The starting design is a nanobody that rests its CDR1 and CDR3 loops against a mostly helical face of the ENTH domain of human tepsin (UniProt Q96N21).

Target: RDRLSFLHRLPILLKGTSDDDVPCPGYLFEEIAKISHESPGSSQCLLEYLLSRLHSSSGHGKLKVLKILLYLCSHGSSFFLLILKRNSAFIQEAAAFAGPPDPLHGNSLYQKVRAAAQDLGSTLFS

Starting binder: QLQLVESGGGLVQPGGSLRLSCEASGSVFSQYAMSWYRQAPGKQRELVAGISSGGSTNYADSVKGRFTISRDNAKNTVYLQMNSLRPEDTAIYYCARDFGYWEGSRSARDIWGKGTPVTVSS

Modelled complex:
């Protein structure tokens, strides 16, 4: 039920977490936060989706997911925050994100991803 | 942990000017958009101005040409220069960290400042 209901939200999630250099629109942050408030099952599906996208994406997608997670620290459900804290090992991995120089951005995209991960960690565990 | 502290509000006569400041602490300020909102008594909080991480600005129609938003990333500070002030600008002004890019008035905010009051009266 919750997994099927969550699949109807996938278009907004794919739009907000696209692996490109187009910023996630502000209204999608709000719509994604609403998913976390629908049910504990929706929160679990959302977290699984976001962490999967974080892992599979280039630096652009990683940065978008980290900013969405940071927004959810203030606007997500209390249950979402609980499971995020319990599944937080990815934060240290993202804080060490690196790779070969990007032709357009050199190392600056990796630095932005690392900084966003640091912000998320300090916010989540403050 | 990110905190936002506004300052620079006060009492000013119509036609006067004020410069508001918003100092951010605790995070890498330069990669986030920032915005100013205001709330007059009995009214809804409204967007005044926003500035992206890259420096692009946007303004409410009611303040275009009179207000200028700017940022100093070295000081983790956002400014709102308010010129040609009118009595209808009277409000508490709030700074916010903003996510997403500006398209119209739709933006996402996670952290608000405490507010700084501005009164425009003769």
């Amino acid at each position: 039920r919750d997994r099927l209901s969550f699949l109807h939200r996938l278009p907004i999630l794919l739009k907000g977490t696209s692996d490109d250099d187009v910023p996630c629109p502000g209204y999608l942050f709000e719509e994604i936060a609403k998913i976390s408030h629908e049910s504990p099952g929706s929160s679990q599906c959302l977290l699984e989706y976001l962490l999967s996208r974080l892992h599979s994406s280039s630096g652009h997608g990683k940065l978008k997911v980290l900013k969405i997670l940071l927004y959810l620290c203030s606007h997500g459900s209390s249950f979402f925050l609980l499971i995020l804290k319990r599944n937080s090992a990815f934060i240290q991995e993202a804080a060490a994100f690196a790779g070969p120089p990007d032709p357009l951005h050199g190392n600056s995209l990796y630095q932005k991803v690392r900084a966003a991960a640091q912000d998320l960690g300090s916010t989540l565990f403050s | 942990q990110l905190q936002l502290v506004e300052s620079g509000g006060g009492l000013v006569q119509p036609g006067g000017s004020l410069r508001l400041s918003c100092e951010a602490s605790g995070s890498v300020f330069s990669q986030y958009a920032m915005s100013w909102y205001r709330q007059a008594p009995g009214k809804q909080r409204e967007l005044v101005a926003g500035i992206s991480s890259g420096g692009s600005t946007n303004y409410a129609d009611s303040v275009k040409g009179r207000f200028t938003i700017s940022r100093d990333n070295a000081k983790n500070t956002v400014y709102l220069q308010m010129n040609s002030l009118r009595p209808e600008d009277t409000a508490i002004y709030y700074c916010a960290r903003d996510f997403g890019y500006w398209e119209g008035s739709r933006s996402a905010r996670d952290i608000w400042g405490k507010g700084t009051p501005v009164t425009v009266s003769s």

Residues are numbered sequentially along each chain, not by an antibody scheme. In CDR1, binder V28, Q31 and Y32 meet target K67, L70, A115 and D119. In CDR3, binder F99 and A108 lie against target F29 and Y71, while binder R106 forms a salt bridge with target E30.

All structures and binding changes here are computed predictions, not observations. Each mutant is built on and compared with the reference, the best design so far.

## Mutant 1: V28N/Y101M

The binder is modified through V28N/Y101M, and its predicted affinity holds steady. Binder N28 stays against target A115 and adds hydrogen bonds to Q118 and D119, while binder M101 keeps target P25 and reaches P23. Losses elsewhere, including the salt bridge to target E30, may offset these gains. The starting design remains the reference.

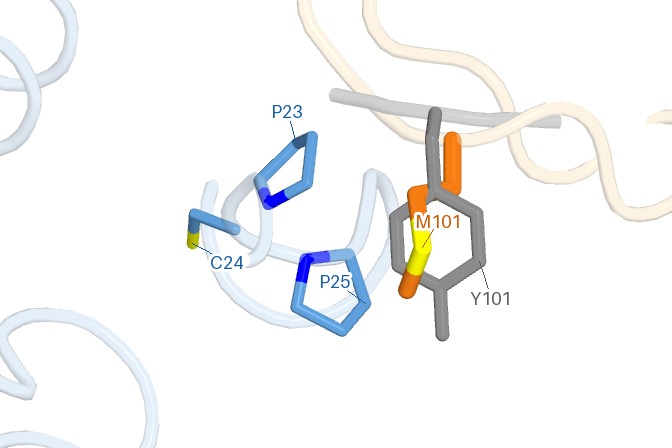
Y101M is shown near target P23, C24 and P25, with the old side chain gray, the new one orange and target residues blue. Throughout, dashed lines are the polar contacts of just the one model drawn; the text counts only contacts that most of the models share.

## Mutant 2: Q31L/G100Y

Swapping in Q31L/G100Y is predicted to leave a far weaker binder, and neither swap is kept. In the reference, the backbone of binder Q31 hydrogen-bonds to target K67, and binder G100 grazes target C24, P25, G26 and F29. The mutant cannot be placed reliably. A tyrosine may not fit where glycine sat, but the two swaps cannot be separated here.

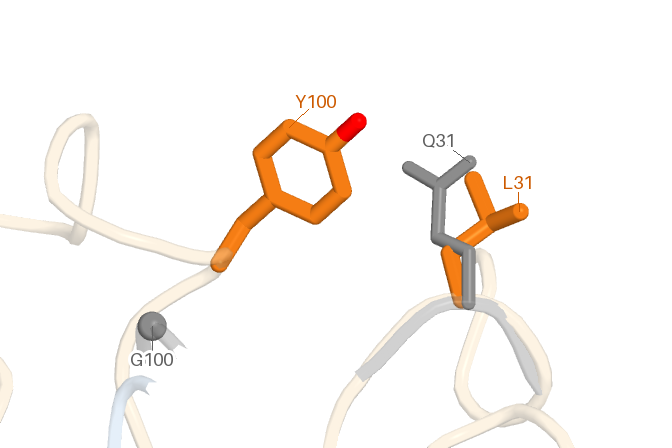
Q31L/G100Y is shown with the old binder laid onto the new pose.

## Mutant 3: V28Y/G100Y

Introduced into the binder, V28Y/G100Y gives a modelled affinity that is badly compromised. Both swaps add bulk, at binder 28 beside target A115 and at binder 100 beside target G26, and no dependable pose emerges. G100Y is shared with the previous mutant, which casts suspicion on it without isolating it. The reference stands.

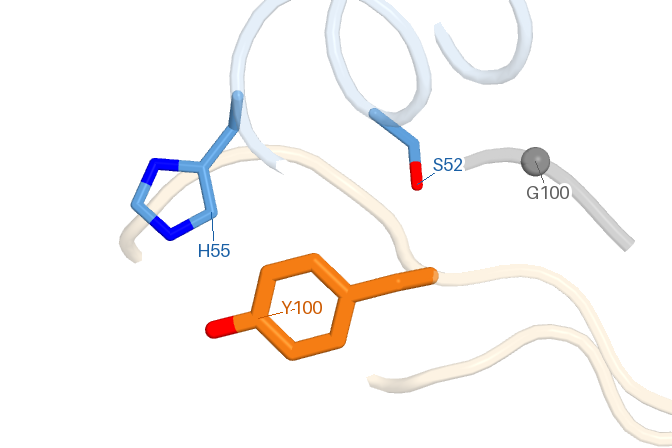
G100Y is shown near target S52 and H55, with the old binder laid onto the new pose.

## Mutant 4: V28T/R109M

If we introduce V28T/R109M, we see tighter predicted binding. Threonine resembles valine in shape but carries a hydroxyl, and binder T28 keeps target A115 while packing against and hydrogen-bonding to D119. Binder M109 retains arginine's backbone hydrogen bond to target H75, and binder Y101 gains backbone bonds to target C24 and G26. The hydroxyl is a plausible contributor, though either swap could be responsible. This mutant becomes the reference.

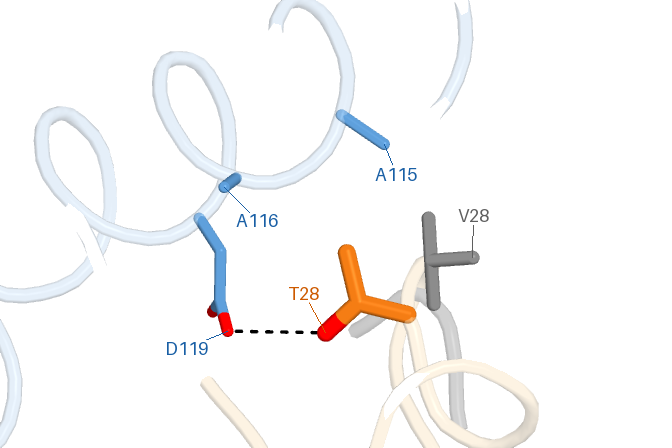
V28T is shown with target A115, A116 and D119.

## Mutant 5: Y101V

With Y101V, the binder's computed affinity falls sharply. Binder Y101 lies along target P23, C24 and P25, bonding backbone to backbone with C24 and G26, whereas the valine mutant has no convincing placement. The earlier mutant carrying methionine here held steady, so a short, β-branched side chain may lack the reach or backbone geometry this loop needs. Tyrosine stays.

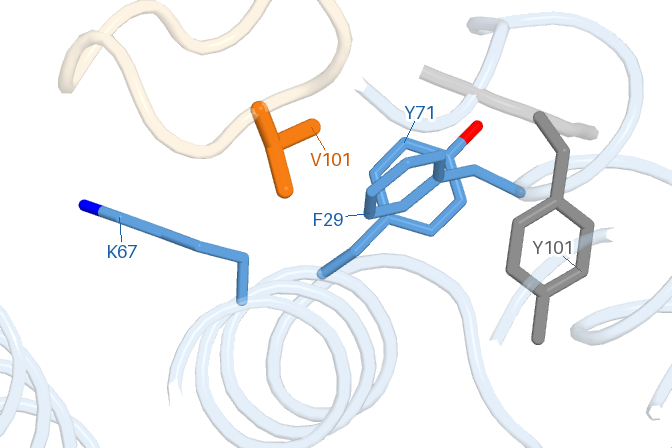
Y101V is shown near target F29, K67 and Y71, with the old binder laid onto the new pose.

## Mutant 6: S27R

Swapping in S27R is expected to leave a much weaker binder, so the reference is unchanged. Binder S27 makes no consistent contact with the target, and the arginine mutant's position is uncertain. The contacts do not explain the loss.

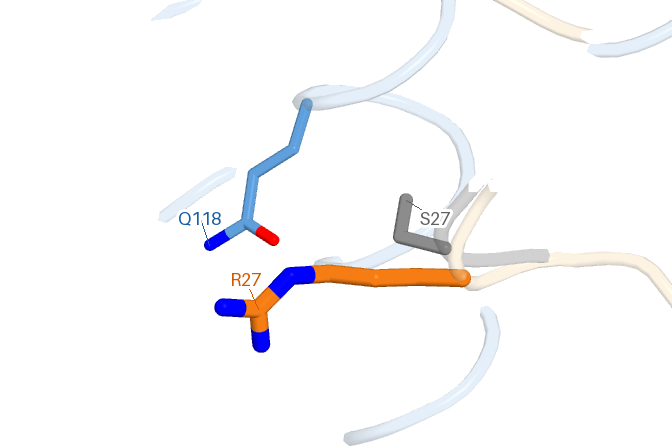
S27R is shown with target Q118.

## Mutant 7: S27Y

Introduced into the binder, S27Y gives an improved predicted affinity. Binder Y27 only brushes target D119, but its neighbours adjust: T28 trades packing for a backbone hydrogen bond to target D119, and binder Q31 settles against target A115. Meanwhile, binder Y101 loses its backbone bonds to the target. The benefit may therefore be indirect, with the ring helping to seat CDR1. S27Y joins the reference.

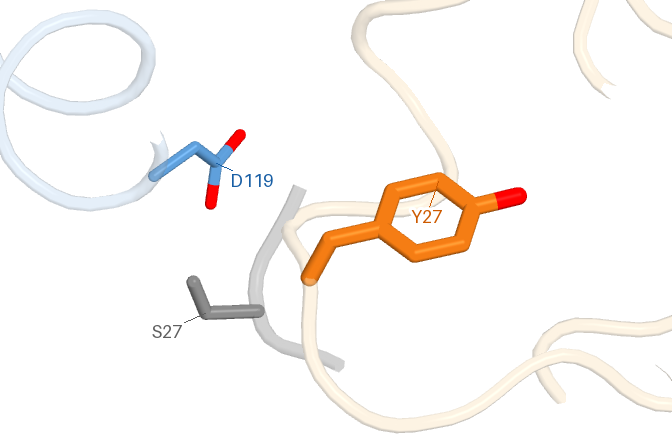
S27Y is shown near target D119, with the old binder laid onto the new pose.

## Mutant 8: A108T

If we introduce A108T, the prediction is far looser binding. Binder A108 nestles against target G26, F29 and Y71, and the threonine mutant finds no trustworthy pose. A space that suits a methyl group may be too tight for a branched, polar side chain. Alanine is retained.

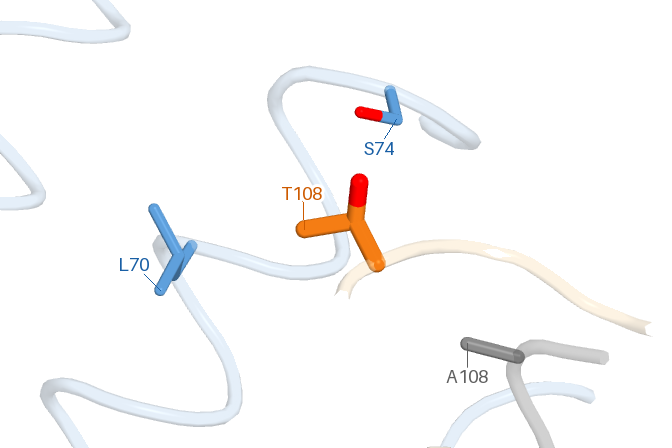
A108T is shown near target L70 and S74, with the old binder laid onto the new pose.

## Mutant 9: W102Y/S107G

The binder is modified through W102Y/S107G, and its modelled affinity rises. Binder W102 has no lasting target contact, but the smaller Y102 rests on target P23, a common pairing of an aromatic ring with proline. Binder G107 skims target G26 and E30, as serine does, and binder D110 now meets target Y71. Glycine may let CDR3 settle differently, though neither swap is tested alone. Both enter the reference.

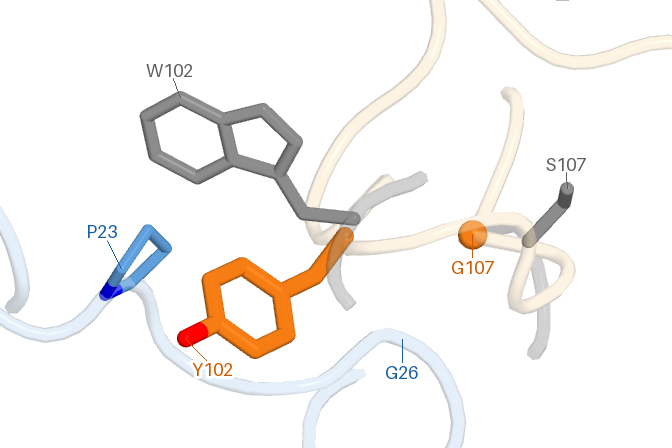
W102Y/S107G is shown with target P23 and G26.

## Mutant 10: Y27H/F99I

Swapping in Y27H/F99I leaves what is computed to be a far weaker binder. Binder H27 hydrogen-bonds to target D119, S122 and T123, but binder T28 loses a bond to D119, and binder Q31 leaves target K112 and A115. Binder I99 keeps target F29, K67 and Y71 but loses L70. Either a disturbed CDR1 or the missing phenyl ring could outweigh the new bonds. Neither swap is carried forward.

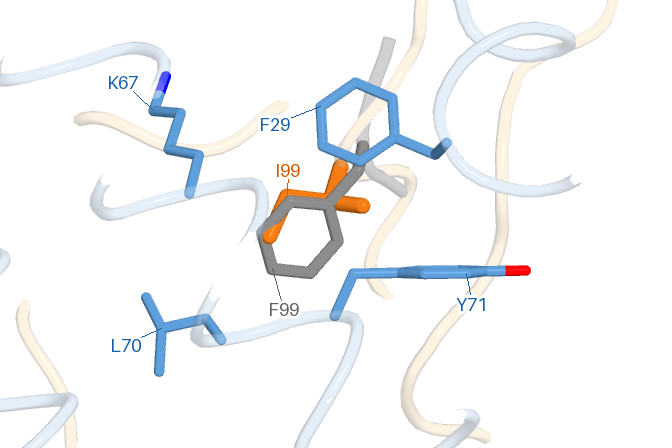
F99I is shown with target F29, K67, L70 and Y71.

## Mutant 11: T28Y

Introduced into the binder, T28Y severely compromises predicted affinity. Binder Y28 stays on target A115 and reaches Q118, but keeps only the backbone hydrogen bond to D119. Farther away, binder F99 loses target Y71, and the salt bridge to target E30 breaks. The larger ring may shift the binder at CDR3's expense. Threonine stays.

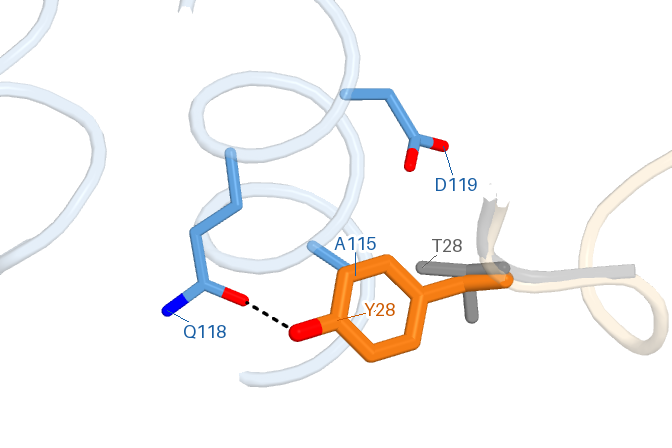
T28Y is shown with target A115, Q118 and D119.

## Mutant 12: Y27N

If we introduce Y27N, we see much looser binding in the model. Binder Y27 only lightly touches target D119, yet with asparagine the complex has no reliable arrangement. Direct contact hardly explains this, though it fits a role for tyrosine in shaping CDR1. The reference keeps Y27.

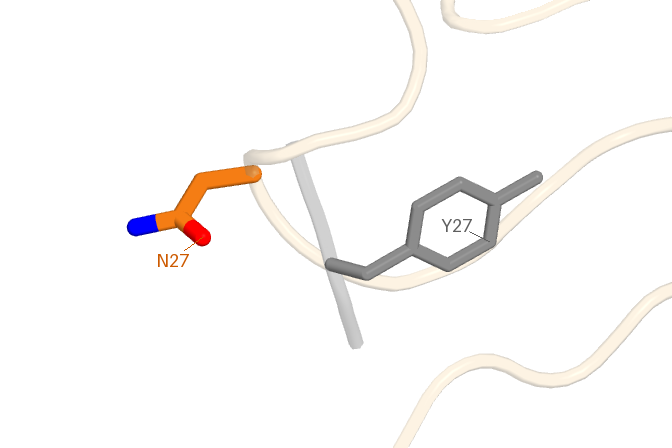
Y27N is shown with the old binder laid onto the new pose.

## Mutant 13: A108F/M109S

With A108F/M109S, the binder's expected affinity falls steeply, and both swaps are dropped. In the reference, binder A108 fits against target G26, F29 and Y71, and the backbone of binder M109 bonds to target H75. The mutant has no credible pose. Crowding at binder 108 would agree with A108T, although M109S may also contribute.

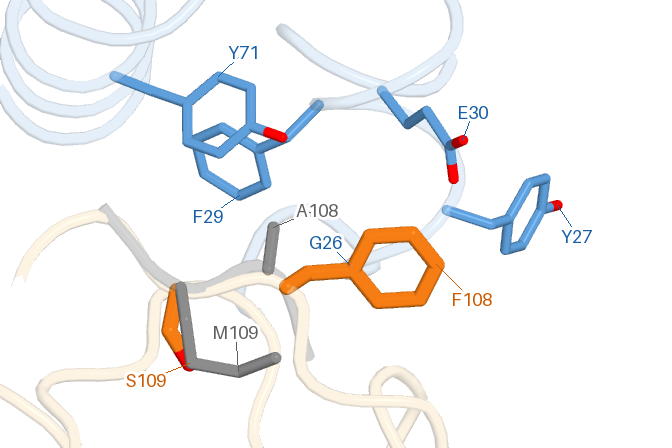
A108F/M109S is shown with target G26, Y27, F29, E30 and Y71.

## Mutant 14: T28R

Swapping in T28R is predicted to leave a much weaker binder. Binder R28 hydrogen-bonds to target Q118 but forms no salt bridge with D119, and threonine's side-chain bond to that aspartate disappears. Binder Q31 also loses target K112, and binder Y101 replaces Y102 on target P23. As with T28Y, reaching farther seems a poor trade for a small, well-placed hydroxyl. The reference holds.

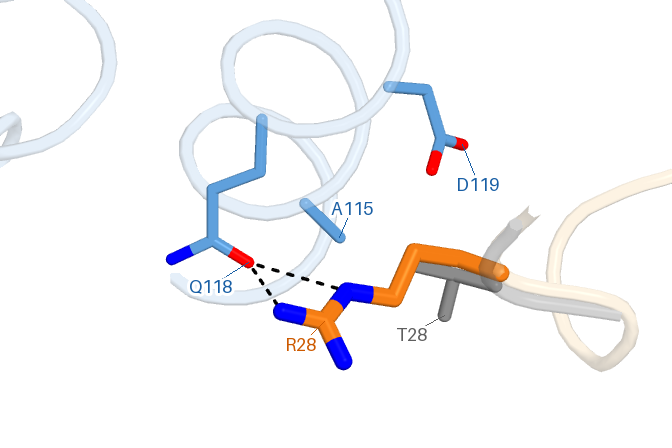
T28R is shown with target A115, Q118 and D119.

## What this target wants

The best design is mutant 9, which carries S27Y/V28T/W102Y/S107G/R109M. It is predicted to bind far better than the start, with moderate confidence in the modelled interface.

Final binder: QLQLVESGGGLVQPGGSLRLSCEASGYTFSQYAMSWYRQAPGKQRELVAGISSGGSTNYADSVKGRFTISRDNAKNTVYLQMNSLRPEDTAIYYCARDFGYYEGSRGAMDIWGKGTPVTVSS

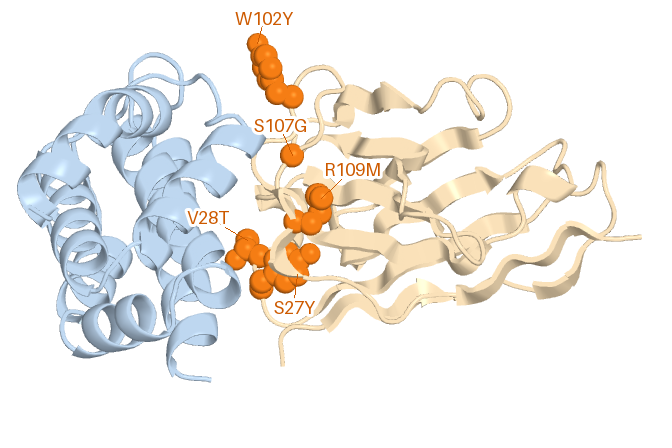
The final complex is shown with the target pale blue, the binder pale orange and side chains that differ from the start as orange spheres.

In CDR1, the predictions favor a small hydrogen-bonding residue, threonine, at binder 28, facing target A115 and D119. Binder Q31 and Y32 extend this patch across target K67, L70 and K112, and tyrosine is preferred at binder 27 despite its slight contact.

In CDR3, the favored design sets aromatic F99 against target F29, K67, L70 and Y71, with tiny binder G100 and A108 where the chains come close. It has tyrosines at binder 101 and 102 near the target loop around P23, and positively charged binder R106 opposite target E30. Binder M109 holds target H75 through its backbone, and binder D110 rests on target Y71.

The predictions argue against bulk at binder 28, 108 and probably 100, valine at 101, and arginine or asparagine at 27. They favor new hydrogen bonds where the surrounding packing and the salt bridge survive.